The starting design is an 88-residue minibinder that lays its first and third helices against a mostly helical patch of a DUF1476 domain-containing protein from a Caulobacter species.

Target sequence: MTTFDDREHAFEAHFAFEEELEFKVRARRDRLVGLWAGGLMGLKDAELEAYVASLVHADLSTPGTEEVYQKVVADFGRHSVAIRPQEVRARIAELTVEARDHMGVDAGADQL

Starting design: QDDEEVDEIYRELMAEAYKLARRLRKRPKNLKEIRKEFRKMARYVRDVAEEHLDENEDDSEKVKRYVKAIILILADLFEEAVERAKKQ

The structures are computed, and every effect on binding is a judgment drawn from a model's assessment of the interface, with nothing measured.

The binder's first helix runs along target Glu49, Ala53 and His57. Its third crosses target Phe23, Val56 and Leu60 and offers acidic side chains to target Arg28 and Arg31, while its second reaches the target's C-terminal Gln111 and Leu112. Each design mutates the best binder so far, which serves as the parent sequence.

The first design changes Arg27 to Glu, Lys64 to Arg and Arg65 to Asn. Of these, only Arg65 has a steady contact, with target Phe23. The combination is predicted to be advantageous and becomes the parent sequence. Asn65 still meets Phe23, and the other two positions stay unengaged. Elsewhere, Leu72 gains target Ala27, and Glu79 hydrogen-bonds to the backbone of target Ala107. No single mutation can be given the credit.

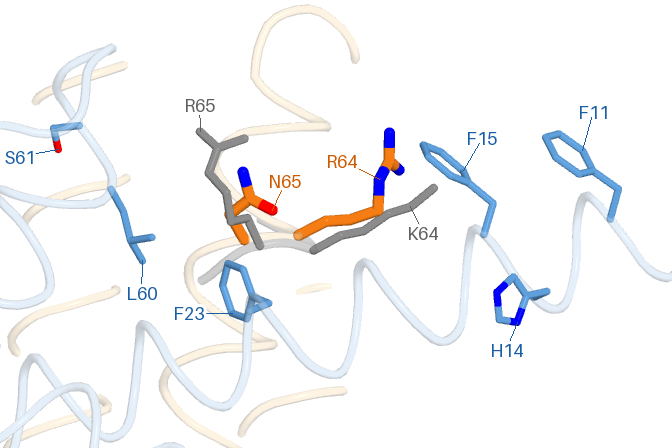
Arg65 to Asn and Lys64 to Arg near target Phe23 and Leu60, with old side chains gray, new ones orange and target residues blue. In every panel, a dashed line is a polar contact in that particular model; the text goes by what most predictions agree on, which may be fewer bonds.

Next is Tyr10 to Ala, in the first helix. The tyrosine lies against target Ala53 and His57 and hydrogen-bonds to the Ala53 backbone. This design falls far behind in the prediction, with no reliable placement on the target. A methyl group probably cannot replace either the ring's surface or its hydroxyl.

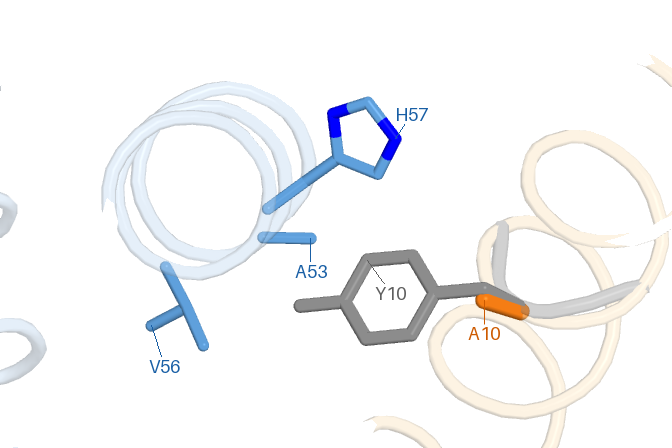
Tyr10 to Ala on the parent's pose, beside target Ala53, Val56 and His57.

Lys68 to Met alters a third-helix residue that rests on target Phe23. The mutation is predicted to be damaging, and the binding mode becomes uncertain. Methionine keeps a long, flexible chain, so the missing charge may matter, perhaps because target Glu19 and Glu20 are nearby.

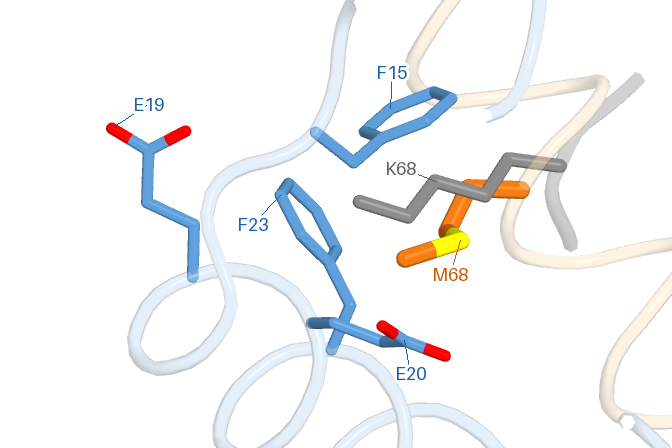
Lys68 to Met with target Phe15, Glu19, Glu20 and Phe23.

Tyr18 to Val replaces a first-helix ring that leans on target Glu49. The prediction puts it far behind and finds no dependable pose. Valine may be too short to reach across, and its beta branch is unfavorable in a helix.

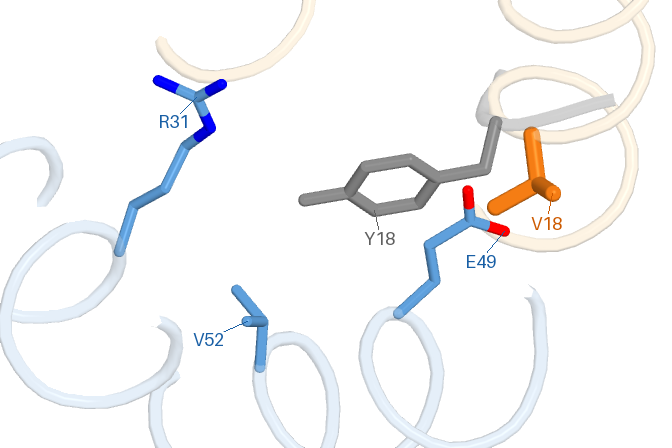
Tyr18 to Val on the parent's pose, near target Arg31, Glu49 and Val52.

Ala69 to Leu enlarges a third-helix residue facing the patch around target Phe23. It is predicted to be severely damaging, and the complex no longer settles into a clear arrangement. The helix probably lies too close to the target here to accept a larger side chain.

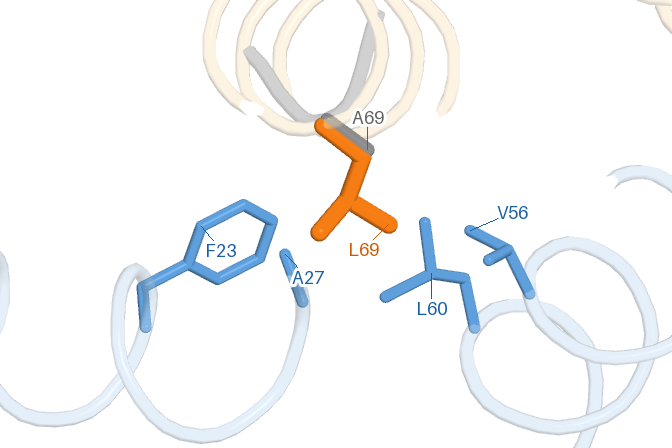
Ala69 to Leu on the parent's pose, among target Phe23, Ala27, Val56 and Leu60.

Three third-helix mutations come together in Tyr66 to Ile, Ile70 to Phe and Asp76 to Ile. Tyr66 touches target His57 and Leu60 and hydrogen-bonds to His57 and Ser61. Ile70 has no lasting contact, and Asp76 forms salt bridges with target Arg28 and Arg31. The design comes out far behind in the prediction, without a trustworthy pose. Stripping away those polar interactions is a plausible cause, though the blame cannot be divided.

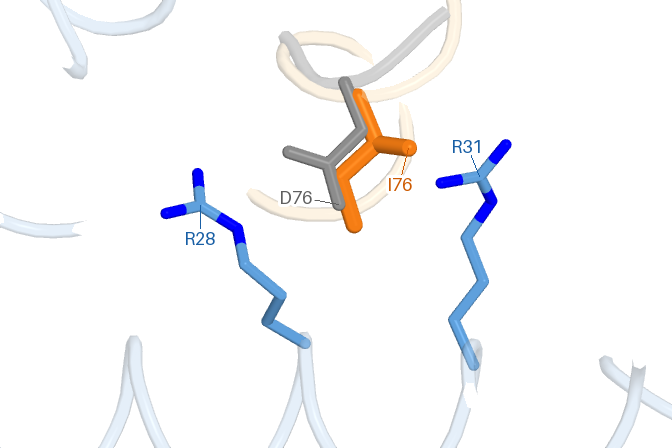
Asp76 to Ile on the parent's pose, opposite target Arg28 and Arg31.

Leu72 to Ala trims a third-helix side chain touching target Phe23, Lys24 and Ala27. This is predicted to be advantageous, and it is carried forward. Ala72 only brushes Lys24 and Ala27, but Ala69 now meets target Leu60 and Asp76 lies against target Arg28. Glu79 loses its contacts with target Ala107 and Gly108. Less bulk may let the helix seat more comfortably.

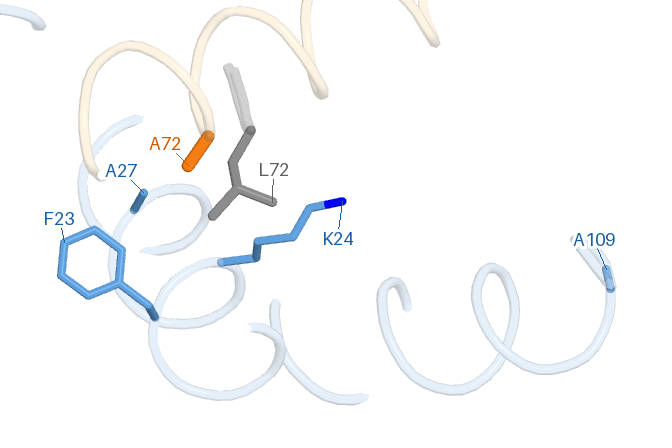
Leu72 to Ala with target Phe23, Lys24, Ala27 and Ala109.

Further along that helix comes Glu79 to Gln. The glutamate now pairs with target Arg28 and hydrogen-bonds to target His102, but also sits near the like charge of target Asp106. The mutation is predicted to be tolerated, with no clear gain, so the parent sequence stays. Gln79 has no steady partner, Phe78 gains target Leu112, and Tyr10 loses its packing against target Ala53. Lost attraction and relieved repulsion may roughly cancel.

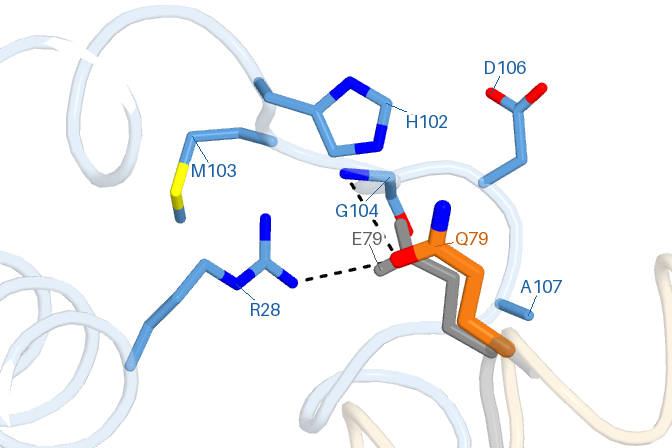
Glu79 to Gln near target Arg28, His102 and Asp106.

Its neighbor is the site of Glu80 to Arg, where the glutamate makes a salt bridge with target Arg31. The predicted damage is large, and the binder's position is poorly defined. Setting one arginine against another likely turns attraction into repulsion.

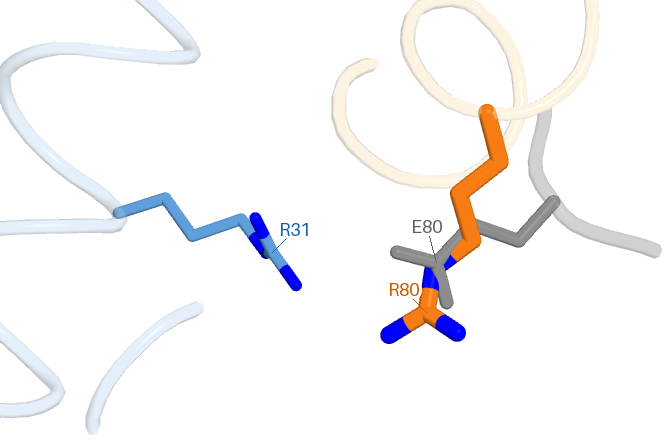
Glu80 to Arg opposite target Arg31.

Tyr10 to Ala returns, now on the parent sequence carrying Ala72, where the tyrosine still engages target Ala53 and His57. Again it lands far behind in the prediction, with no convincing pose. Trimming position 72 does not seem to have eased the reliance on this ring.

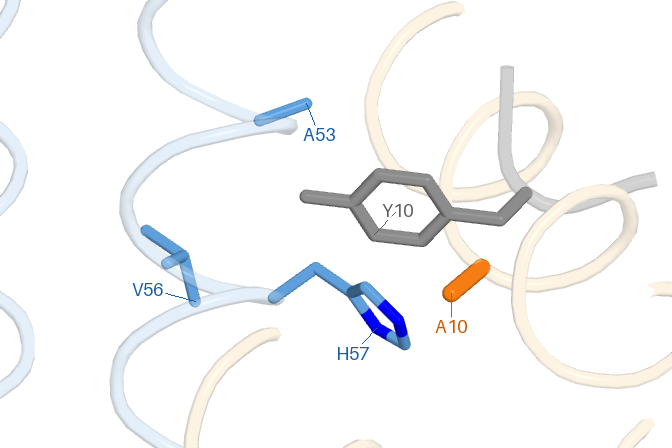
Tyr10 to Ala beside target Ala53, Val56 and His57.

Tyr10 to His puts a smaller, polar ring in place of the tyrosine that contacts target Ala53 and His57. This too is predicted to be heavily damaging, leaving the placement unresolved. Together with the alanine result, it suggests that the site needs tyrosine's length and hydroxyl, and that a ring alone is insufficient.

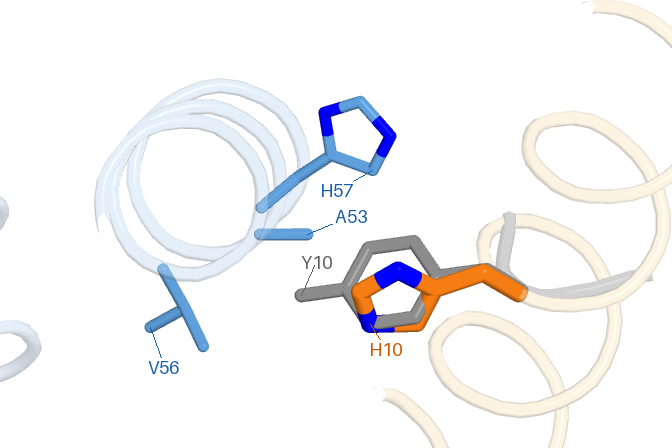
Tyr10 to His on the parent's pose, beside target Ala53, Val56 and His57.

Tyr18 to Met changes the residue resting on target Glu49. It comes out far ahead in the prediction and becomes the parent sequence. Met18 keeps Glu49 and adds target Val52, while Arg22 gains contact with target Asp45. Methionine probably offers the reach that valine lacks, along with the flexibility to fit a hydrophobic spot that the rigid tyrosine misses.

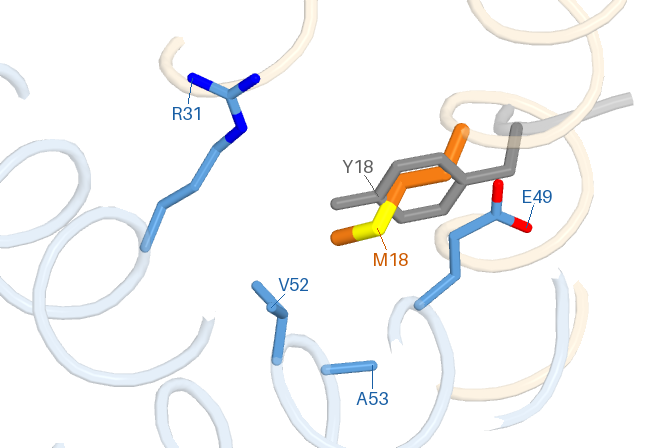
Tyr18 to Met among target Arg31, Glu49, Val52 and Ala53.

Ala69 to Tyr replaces a methyl group that now just grazes target Ala27, Val56 and Leu60. The prediction finds it strongly damaging. Tyr69 does contact target Phe23, Arg26, Val56 and Leu60, and hydrogen-bonds to Arg26 and Asp59, but Tyr10 loses its packing against target Ala53. The added contacts do not account for the result; the bulk may wedge the surrounding surfaces apart.

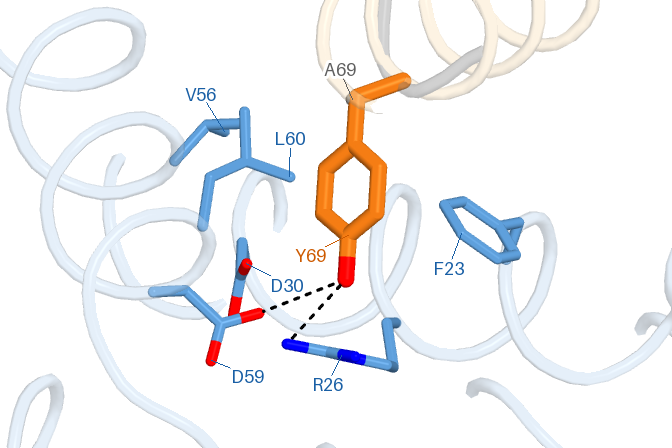
Ala69 to Tyr, with the old binder overlaid on the new pose, near target Phe23, Arg26, Val56, Asp59 and Leu60.

Another design combines Arg35 to Val, Phe78 to Val and Glu80 to Tyr. Arg35, in the second helix, hydrogen-bonds to target Gln111, Phe78 skims that same residue, and Glu80 pairs with target Arg31. The set finishes far behind in the prediction and has no well-defined pose. Losing the Glu80 salt bridge would fit the earlier charge reversal, but either valine could also contribute.

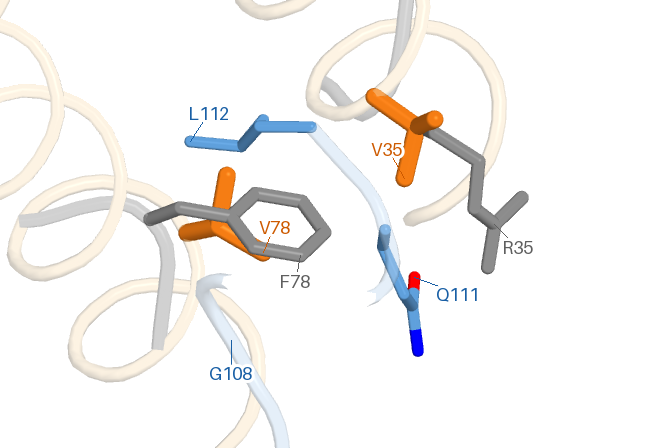
Arg35 to Val and Phe78 to Val on the parent's pose, near target Gly108, Gln111 and Leu112.

Ala69 to Leu is revisited on the current parent sequence, where the alanine lightly contacts target Ala27, Val56 and Leu60. It is again predicted to be very damaging. This time the binder adopts a shifted pose, with Leu69 touching those residues plus target Phe23 and Arg26. Met14 gains target Val56, Ile71 gains target Glu19, and Lys68 pairs with target Glu20, while Tyr10's packing against target Ala53 is lost. The leucine apparently makes room by displacing the binder.

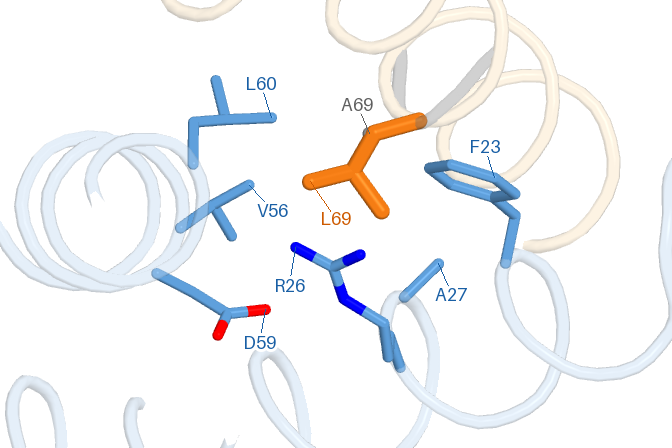
Ala69 to Leu, with the old binder overlaid on the new pose, near target Phe23, Arg26, Ala27, Val56 and Leu60.

In the first helix, Tyr10 to Ala is joined by Met18 to Val and Ala21 to Val. Tyr10 contacts and hydrogen-bonds to target Ala53 and His57, Met18 covers target Glu49 and Val52, and Ala21 has no stable partner. The prediction places this design far behind, with its docking uncertain. Ala10 and Val18 each fared badly alone on earlier parents, so little can be learned about Val21.

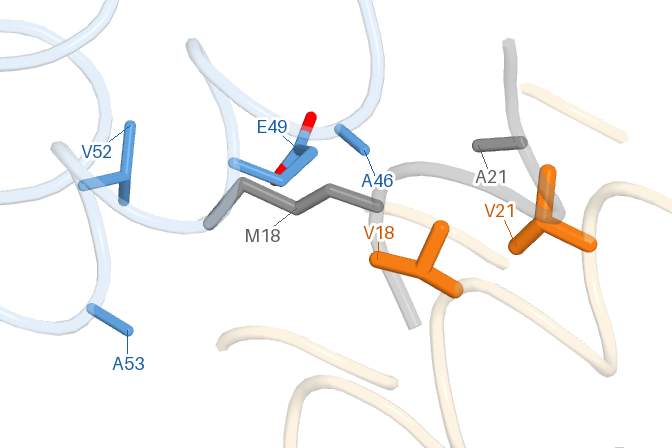
Met18 to Val and Ala21 to Val near target Ala46, Glu49, Val52 and Ala53.

Asp76 to Asn neutralizes a side chain that lies against target Arg28 and forms a salt bridge with it. The mutation is predicted to be severely damaging, and no credible pose emerges. Since asparagine is nearly the same size and shape, the negative charge is probably what matters.

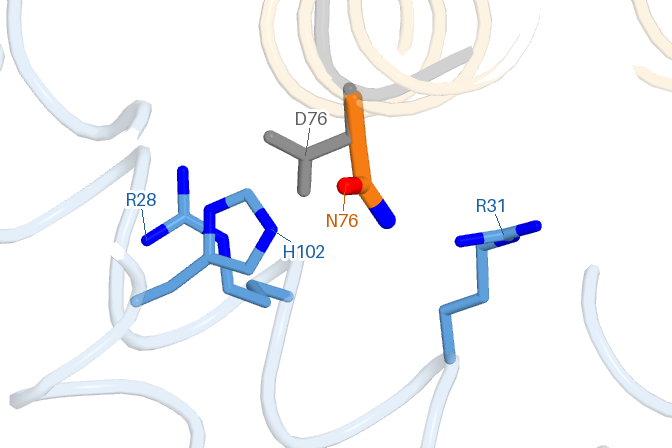
Asp76 to Asn on the parent's pose, near target Arg28, Arg31 and His102.

The best design overall carries Tyr18 to Met, Arg27 to Glu, Lys64 to Arg, Arg65 to Asn and Leu72 to Ala. It comes out far ahead of the start in the prediction, with a confidently modelled interface.

Final design: QDDEEVDEIYRELMAEAMKLARRLRKEPKNLKEIRKEFRKMARYVRDVAEEHLDENEDDSEKVRNYVKAIIAILADLFEEAVERAKKQ

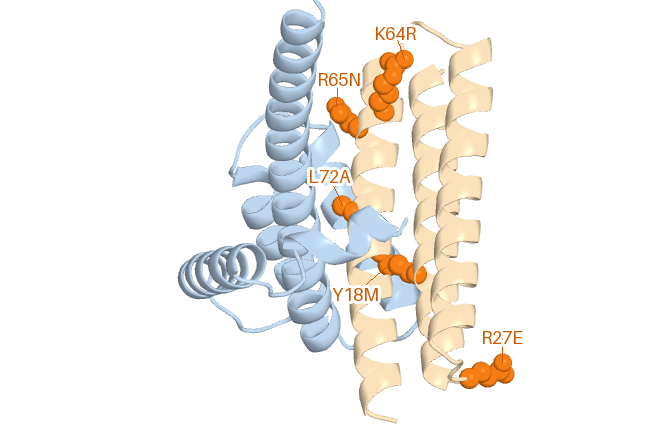
The whole final complex, with the target pale blue, the binder pale orange and side chains that differ from the start as orange spheres.

Against this target, the predictions favor a binder with tyrosine at position 10, against target Ala53 and His57, and a long, flexible hydrophobe such as methionine at 18, reaching target Glu49 and Val52. They favor alanine at 69 and 72, where the third helix passes close to the target, and lysine over methionine at 68, beside target Phe23. Acidic residues belong at 76 and 80, facing target Arg28 and Arg31, whereas the charge at 79 appears dispensable. Tyr66, Arg35 and Arg39 keep hydrogen bonds to the target, though none was mutated alone. The changes to avoid are shortening 10 or 18, neutralizing 76, making 80 positive, and enlarging 69, even when the larger side chain makes more contacts.